# A nanobody against an RND transporter from Herbaspirillum aquaticum

The target was an RND transporter from Herbaspirillum aquaticum, possibly a single domain of it, and the binder was a nanobody, numbered here sequentially along its chain.

Target sequence: MTDGSTLVAAPQTLVANEHGGDMVQGEVLEVDRDFAKVIIKHHALVGLGMPAMTMAFSVPDTAVLDSLQAGAHIKFLAQIAPHGLAIAKIELVRD

Starting design: EVQLVESGGGLVQAGGSLRLSCVASGIGASVNYAAWYRQPPGNERDWVATILGGATYYADSVKGRFTVSRDNAKNTLYLQMNSLEPEDTATYYCWDILRKIWGQGTLVTVSS

In silico complex, binder last:
């Protein structure tokens, strides 16, 4: 099921424990739909102690992955997952 | 209470190598989710590298030269630093991501 404005990553029920705190702005540079990954140039992930940079995130929720495309400006919540960082929540930024 | 203690810093010539250690101790201590930072003299603390379980991430300035690893049996995080340059001179800190705890730092000085 696709929710165009707000996407909740249900498999990431770890959301409350180890995430970046607040939603973080970023620009989607690349979407790898086959491997369910997205490359984002993002602002600092303060809660995780990581600076503004470009990096890959896992997107295990298919509805979230389908809502993303290169060039999109987003706000997202990063969360620690077993194999790195994943997107727990996402909002498209219209401006 | 968890404590982090860095060691292995020192004076090294440009082009040289050093291996830093960060030992975590205390009840519940772990290095599974940890990071290395460095603070050059007179500057802010900069992110160097992060380990999140099985994944590692590096700042562009150190990628290819620095490697993070860990020994969970010893609760020890390592930073292998190769091809050191004078701009790598800094106090290096390890940081526990989950507990938000810093070590006391170990000084690395790279001479030209």
């Amino acid at each position: 099921m696709t929710d165009g404005s707000t996407l909740v990553a249900a498999p990431q029920t770890l959301v409350a424990n180890e995430h970046g705190g607040d939603m973080v702005q970023g620009e989607v540079l690349e979407v790898d739909r086959d491997f369910a990954k997205v490359i984002i140039k993002h602002h600092a992930l303060v809660g995780l102690g990581m600076p503004a940079m470009t990096m890959a995130f896992s997107v295990p929720d298919t509805a979230v992955l389908d809502s993303l495309q290169a060039g999109a400006h987003i706000k997202f919540l990063a969360q620690i997952a077993p194999h790195g960082l994943a997107i727990a929540k996402i909002e498209l930024v219209r401006d | 209470e968890v404590q982090l203690v860095e060691s292995g810093g020192g004076l090294v010539q440009a082009g040289g190598s050093l291996r830093l250690s960060c030992v975590a101790s205390g009840i519940g201590a772990s290095v599974n989710y940890a990071a290395w930072y460095r603070q050059p003299p007179g500057n802010e603390r900069d992110w160097v590298a992060t380990i999140l379980g099985g994944a590692t991430y590096y700042a562009d300035s150190v990628k290819g030269r620095f490697t993070v690893s860990r020994d969970n049996a010893k609760n020890t995080l390592y930073l292998q630093m190769n091809s050191l340059e004078p701009e790598d001179t800094a106090t290096y800190y390890c940081w526990d991501i989950l507990r938000k705890i810093w070590g006391q730092g170990t000084l690395v000085t790279v001479s030209s």

All structures, and all verdicts on whether binding rose, fell or held steady, came from computation rather than measurement.

In the starting model, the nanobody's framework residue W47 lay against target M50, P51 and M53, while its Y37 hydrogen-bonded to the backbone of target G49. From CDR1, Y33 rested on target I80. From CDR2, L52 met target L85, and Y57 met target M50 and M55. CDR3 placed W95 against target L48 and G49, with K100 hydrogen-bonded to the backbone of target G47.

This design was the first baseline, meaning the best design so far. Each variant was built on the baseline and compared with it. All changes were made in the nanobody.

## Y57I

Y57 in CDR2 lay against target M50 and M55. Replacing it with isoleucine made predicted affinity fall sharply. No reliable binding pose emerged, and tyrosine was kept. Methionine packs well against aromatic rings, and a shorter, branched side chain probably could not cover the same surface.

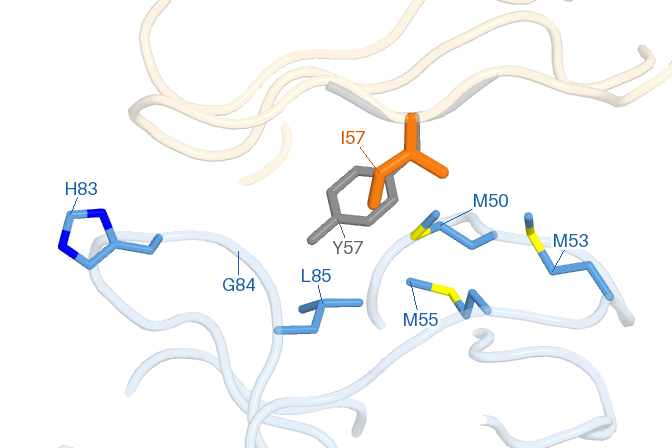
Y57I is overlaid on the earlier pose near target M50, M55 and L85, with the old side chain gray, the new one orange and target residues blue. The close-ups each come from a single predicted structure, whose polar contacts are dashed; the text follows the consensus of the predictions, so the two can differ.

## I97P and L98F

In CDR3, I97 grazed target I80, and L98 grazed target E18 and I80. Changing them to proline and phenylalanine was computed to be unfavorable, and both were discarded. The variant could not be placed with confidence, so its contacts offered no explanation. Proline's backbone constraint or phenylalanine's bulk could have been responsible.

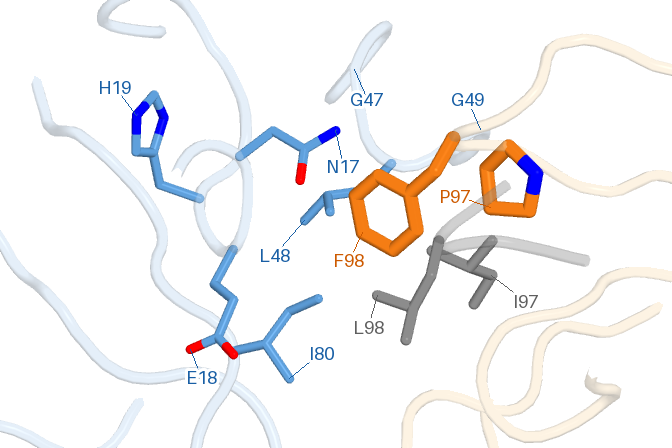
I97P and L98F are shown near target E18, L48 and I80.

## G54E and T56P

G54 in CDR2 only brushed target P82, and nearby T56 had no consistent partner. With glutamate and proline in their places, predicted affinity was essentially unchanged. E54 lightly touched target P82 and H83, while P56 remained unengaged, so the pair apparently added little to the interface. The baseline stood.

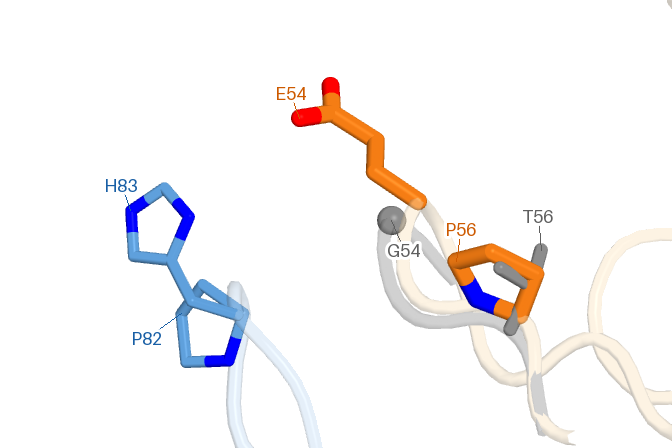
G54E and T56P are shown beside target P82 and H83, with the old binder overlaid on the new pose.

## L52W

L52 in CDR2 rested on target L85. Tryptophan here was predicted to destabilize the complex severely, and leucine was retained. The model found no convincing pose, perhaps because the broad indole ring could not fit where leucine had sat.

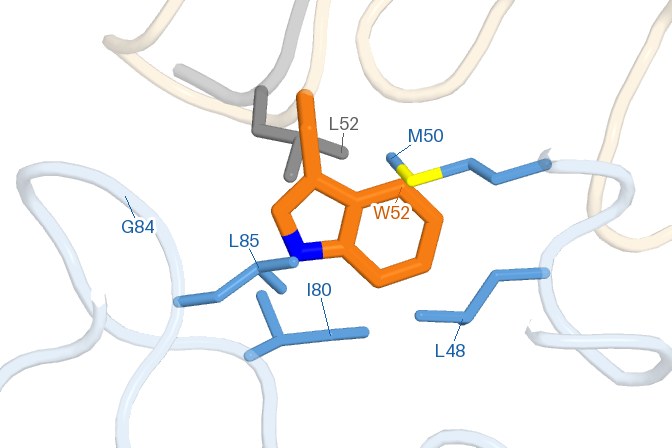
L52W is shown among target M50, I80, G84 and L85.

## L52I and G54E

This variant exchanged L52, the partner of target L85, for isoleucine and replaced G54, at the edge of target P82, with glutamate. Predicted affinity rose markedly, and the variant became the baseline.

I52 packed against target I80, G84 and L85. E54 lay against target H83 and hydrogen-bonded to it, while its backbone bonded to that of target P82. The nanobody's Y57 also gained contact with target L85. Since G54E had made no difference alongside T56P, isoleucine may have seated the loop so that glutamate could engage, although L52I was never tested alone.

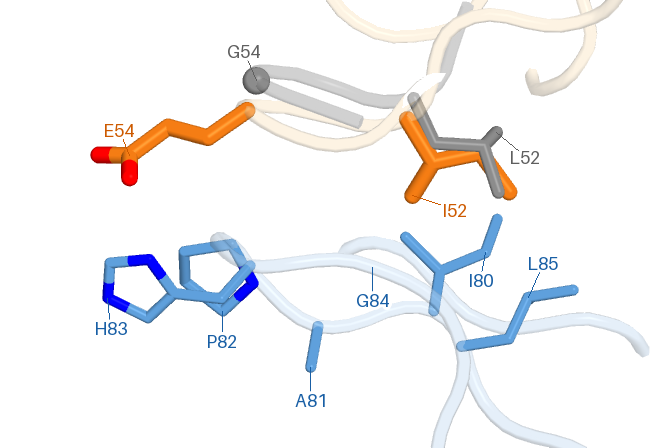
L52I and G54E are shown along the target segment from I80 to L85.

## I52A and G53R

I52, nestled against target I80, G84 and L85, became alanine, while neighboring G53, which skimmed target P82, became arginine. The result was expected to be a much weaker binder and was dropped. It had no dependable pose. Alanine may have left a hydrophobic gap, or arginine may have crowded the target loop.

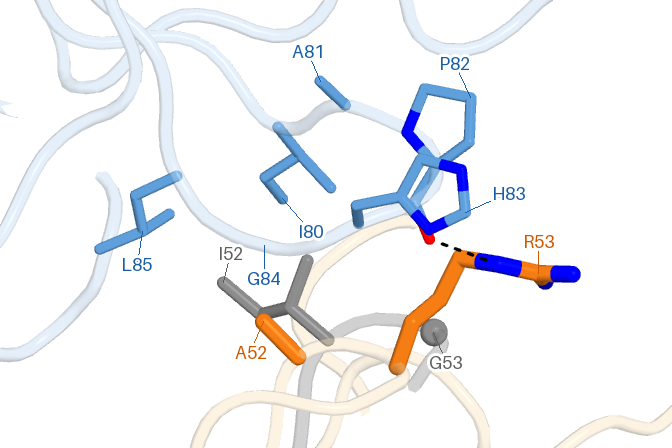
I52A and G53R are shown near target I80, P82, G84 and L85.

## T50Y and Y57F

The nanobody's T50, in CDR2, made glancing contact with target M50. Its Y57 covered target M50, M55 and L85 and, in this baseline, hydrogen-bonded to the L85 backbone. Changing T50 to tyrosine and Y57 to phenylalanine was computed to be highly unfavorable, and neither change was kept.

The pose shifted. Y50 packed on target M50 and M53 and bonded to the backbone of target G49, and I52 reached target M50. However, F57 retained only target M55, W47 lost target M50, and W95 lost target L48 and G49. The new contacts seemed to come at the expense of established ones, whether through added bulk at position 50 or the missing hydroxyl at 57.

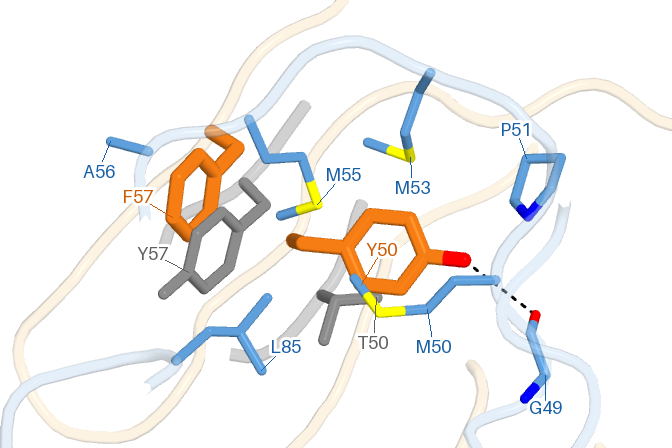
T50Y and Y57F are shown with target G49, M50, M53, M55 and L85.

## Y58N and K100H

Y58 in CDR2 lightly touched target M53, and K100 in CDR3 hydrogen-bonded to the backbone of target G47. With asparagine and histidine substituted, predicted affinity fell steeply, leaving the baseline in place.

N58 remained peripheral and L98 gained contact with target E18, but H100 merely brushed target G47. Histidine plausibly lacked lysine's reach to the backbone carbonyl, though removing the ring at position 58 may also have mattered.

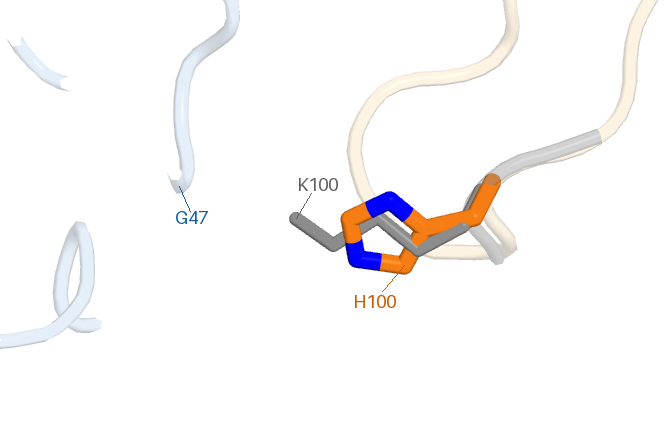
K100H is shown beside target G47.

## I52Y and A55N

Tyrosine replaced I52, which contacted target I80, G84 and L85, and asparagine replaced the CDR2 residue A55, which grazed target H83 and G84. The pair was predicted to destabilize the complex greatly and was set aside. No credible pose was obtained. As with tryptophan, a large ring at position 52 may have fitted poorly, but the asparagine's part was unresolved.

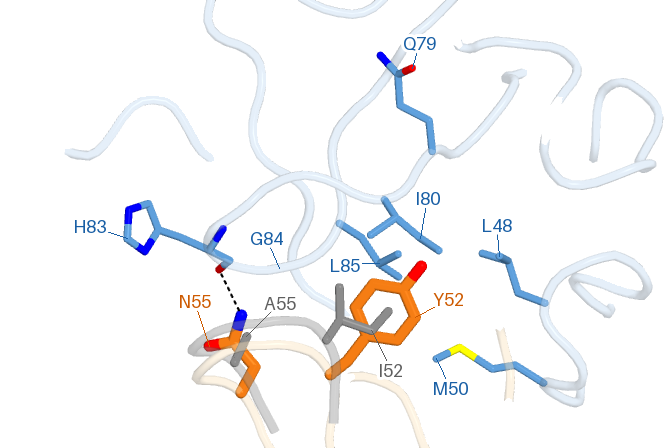
I52Y and A55N are shown near target I80, H83, G84 and L85.

## I97V

I97 in CDR3 sat at the fringe of target L48 and I80. Shortening it to valine gave what was expected to be a stronger binder, which became the baseline. V97 touched the same residues just as lightly, so the contacts did not explain the gain.

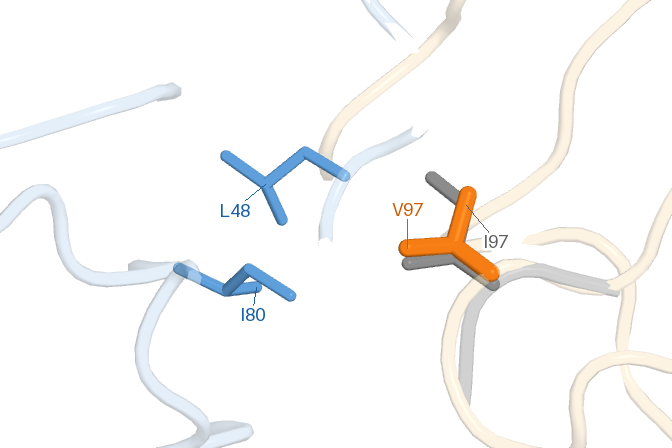
I97V is shown with target L48 and I80.

## E54P and Y58M

E54 packed on target H83 and shared a backbone hydrogen bond with target P82, while Y58 skimmed target M53. When they became proline and methionine, predicted affinity fell, and the changes were not adopted.

P54 still lay against target H83 and M58 still skimmed target M53, but the backbone bond disappeared. Proline has no amide hydrogen to donate, which may account for some of the loss, although its effect was not separated from methionine's.

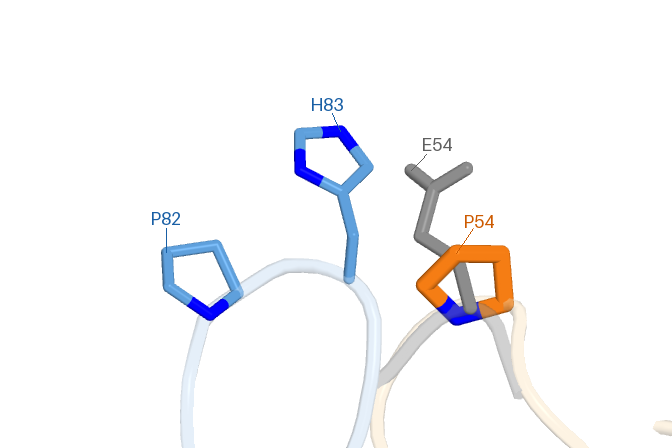
E54P is shown beside target P82 and H83, with the old binder overlaid on the new pose.

## I52V

In this baseline, I52 packed on target I80, G84 and L85 and made a backbone hydrogen bond with G84. Trimming it to valine was computed to be unfavorable, so isoleucine stayed. V52 preserved all these interactions, suggesting that the smaller side chain simply filled the space less completely.

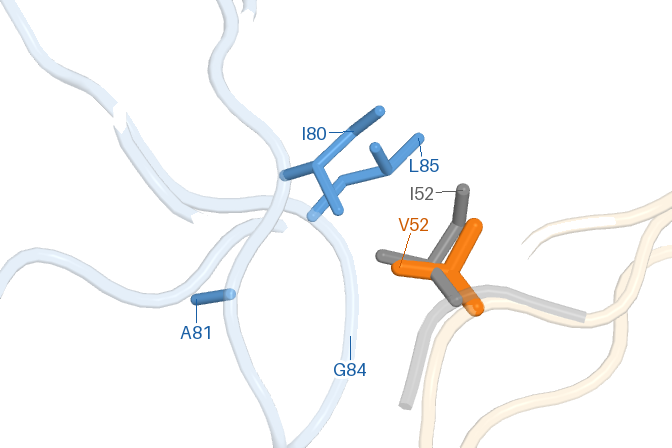
I52V is shown among target I80, A81, G84 and L85.

## Y33H and G53N

Y33 in CDR1 rested on target I80, and G53 in CDR2 was marginally in contact with target P82. Their replacement by histidine and asparagine was predicted to stabilize the complex, and both were carried into a new baseline.

H33 maintained the contact with target I80. N53 packed on target P82 and hydrogen-bonded to the backbone of target A81, a role suited to its amide. In CDR3, V97 settled against target L48 and L98 against target I80, while E54 lost its backbone bond to target P82. The added contacts apparently outweighed that loss, but neither change could be credited alone.

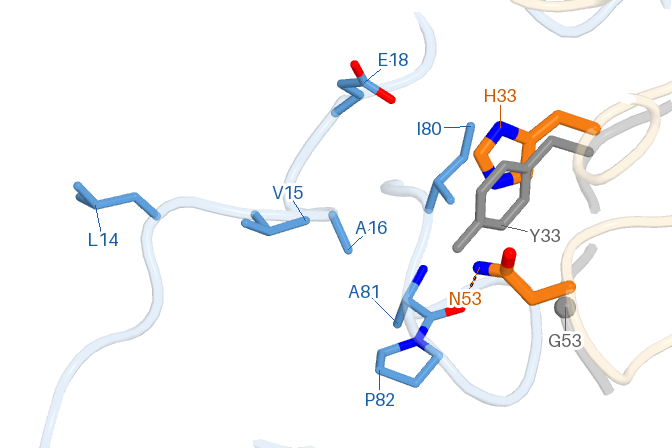
Y33H and G53N are shown near target E18, I80, A81 and P82.

## I52D

I52, still lying against target I80, G84 and L85, was changed to aspartate. Predicted affinity dropped drastically, and the baseline was retained. The variant had no trustworthy pose, consistent with the cost of burying a charge among nonpolar side chains.

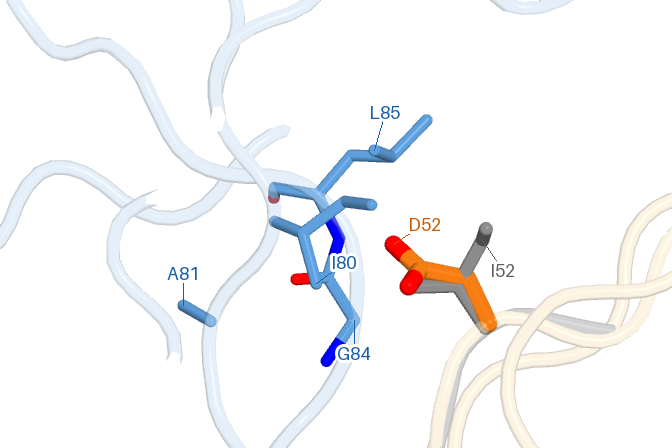
I52D is overlaid on the earlier pose near target I80, G84 and L85.

## I52F and N53D

Here phenylalanine took the place of I52 against target I80, G84 and L85, and aspartate replaced N53, the partner of target A81 and P82. This variant was expected to bind far more weakly and was not kept.

F52 reached target L48 and M50 as well as I80 and L85, but lost G84. D53 only grazed target I80, A81 and P82, without the hydrogen bond. E54 also lost its packing on target H83, and L98 on target I80. The ring may have displaced the loop, and aspartate cannot normally donate to a backbone carbonyl as asparagine can.

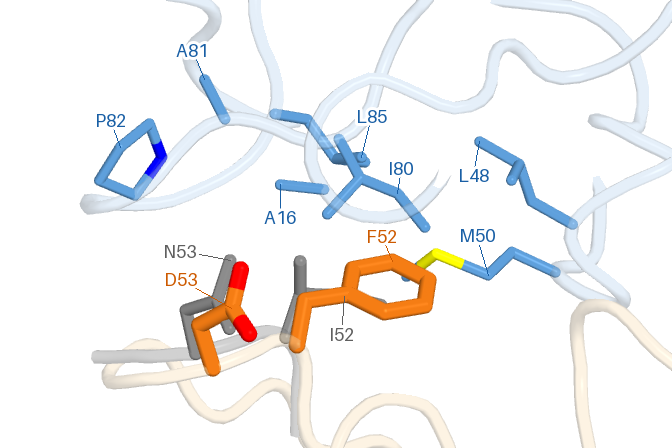
I52F and N53D are shown with target L48, M50, I80, A81, P82 and L85.

## T50I and Y57F

The nanobody's T50, just touching target M50, became isoleucine. Its Y57, which covered target M50, M55 and L85 and bonded to the L85 backbone, became phenylalanine. A large fall in predicted affinity followed, and the baseline held.

The pose shifted, with I50 packing on target M50 while W47 lost that contact. F57 kept target M50 and M55 but lost L85 altogether. The tyrosine hydroxyl may have anchored the pose, although both Y57F variants also altered position 50.

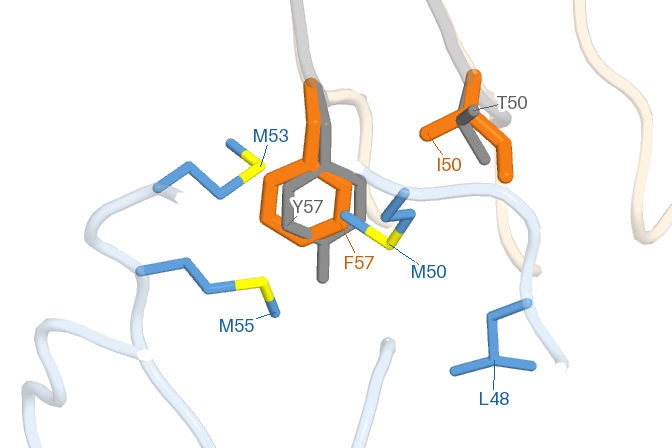
T50I and Y57F are shown near target M50, M53 and M55, with the old binder overlaid on the new pose.

## Y57N

Y57, spanning target M50, M55 and L85 with a hydrogen bond to the L85 backbone, was changed to asparagine. This was computed to be strongly unfavorable, and tyrosine remained.

N57 contacted target M50, M53 and M55, and the nanobody's T50 packed on target M50, but position 57 no longer engaged target L85. Taken with isoleucine and phenylalanine, this suggested that the site needed both a ring and a polar tip with enough reach.

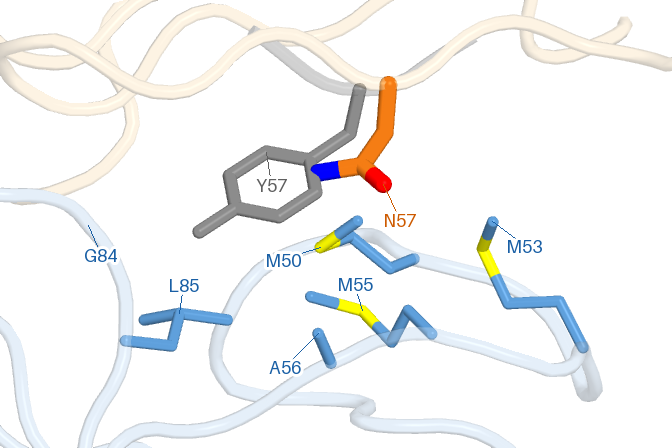
Y57N is shown with target M50, M53, M55 and L85.

## The final design and what the target favors

The best design carried Y33H, L52I, G53N, G54E and I97V. Its interface was modelled with confidence, and it was expected to be a much stronger binder than the starting design.

Final design: EVQLVESGGGLVQAGGSLRLSCVASGIGASVNHAAWYRQPPGNERDWVATIINEATYYADSVKGRFTVSRDNAKNTLYLQMNSLEPEDTATYYCWDVLRKIWGQGTLVTVSS

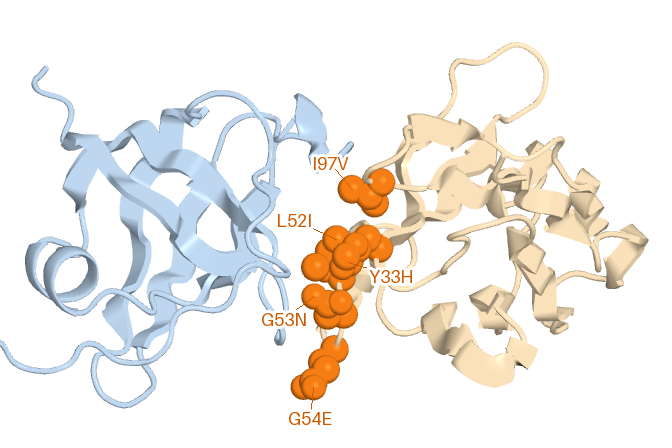
The final complex is shown with the target pale blue, the binder pale orange and the side chains that differ from the start as orange spheres.

The predictions favored close nonpolar packing secured by hydrogen bonds, mostly to the target's backbone. In CDR2, position 52 was best served by isoleucine against target I80, G84 and L85, and position 57 by tyrosine across target M50, M55 and L85. Asparagine at 53 and glutamate at 54 complemented the target loop from A81 to H83, though each was gained alongside another change.

Elsewhere, the favored design kept W47 on target M50, P51 and M53, W95 on target L48 and G49, and Y37 and K100 bonded to the target backbone. Of these, only K100 was varied. H33 and L98 met target I80, and valine was preferred to isoleucine at 97, beside target L48.

The predictions argued against aromatic, smaller or acidic side chains at nanobody position 52, and against replacing Y57. With less certainty, because the changes were paired, they also discouraged enlarging T50, placing a charge at 53, introducing proline at 54 or 97, and shortening K100.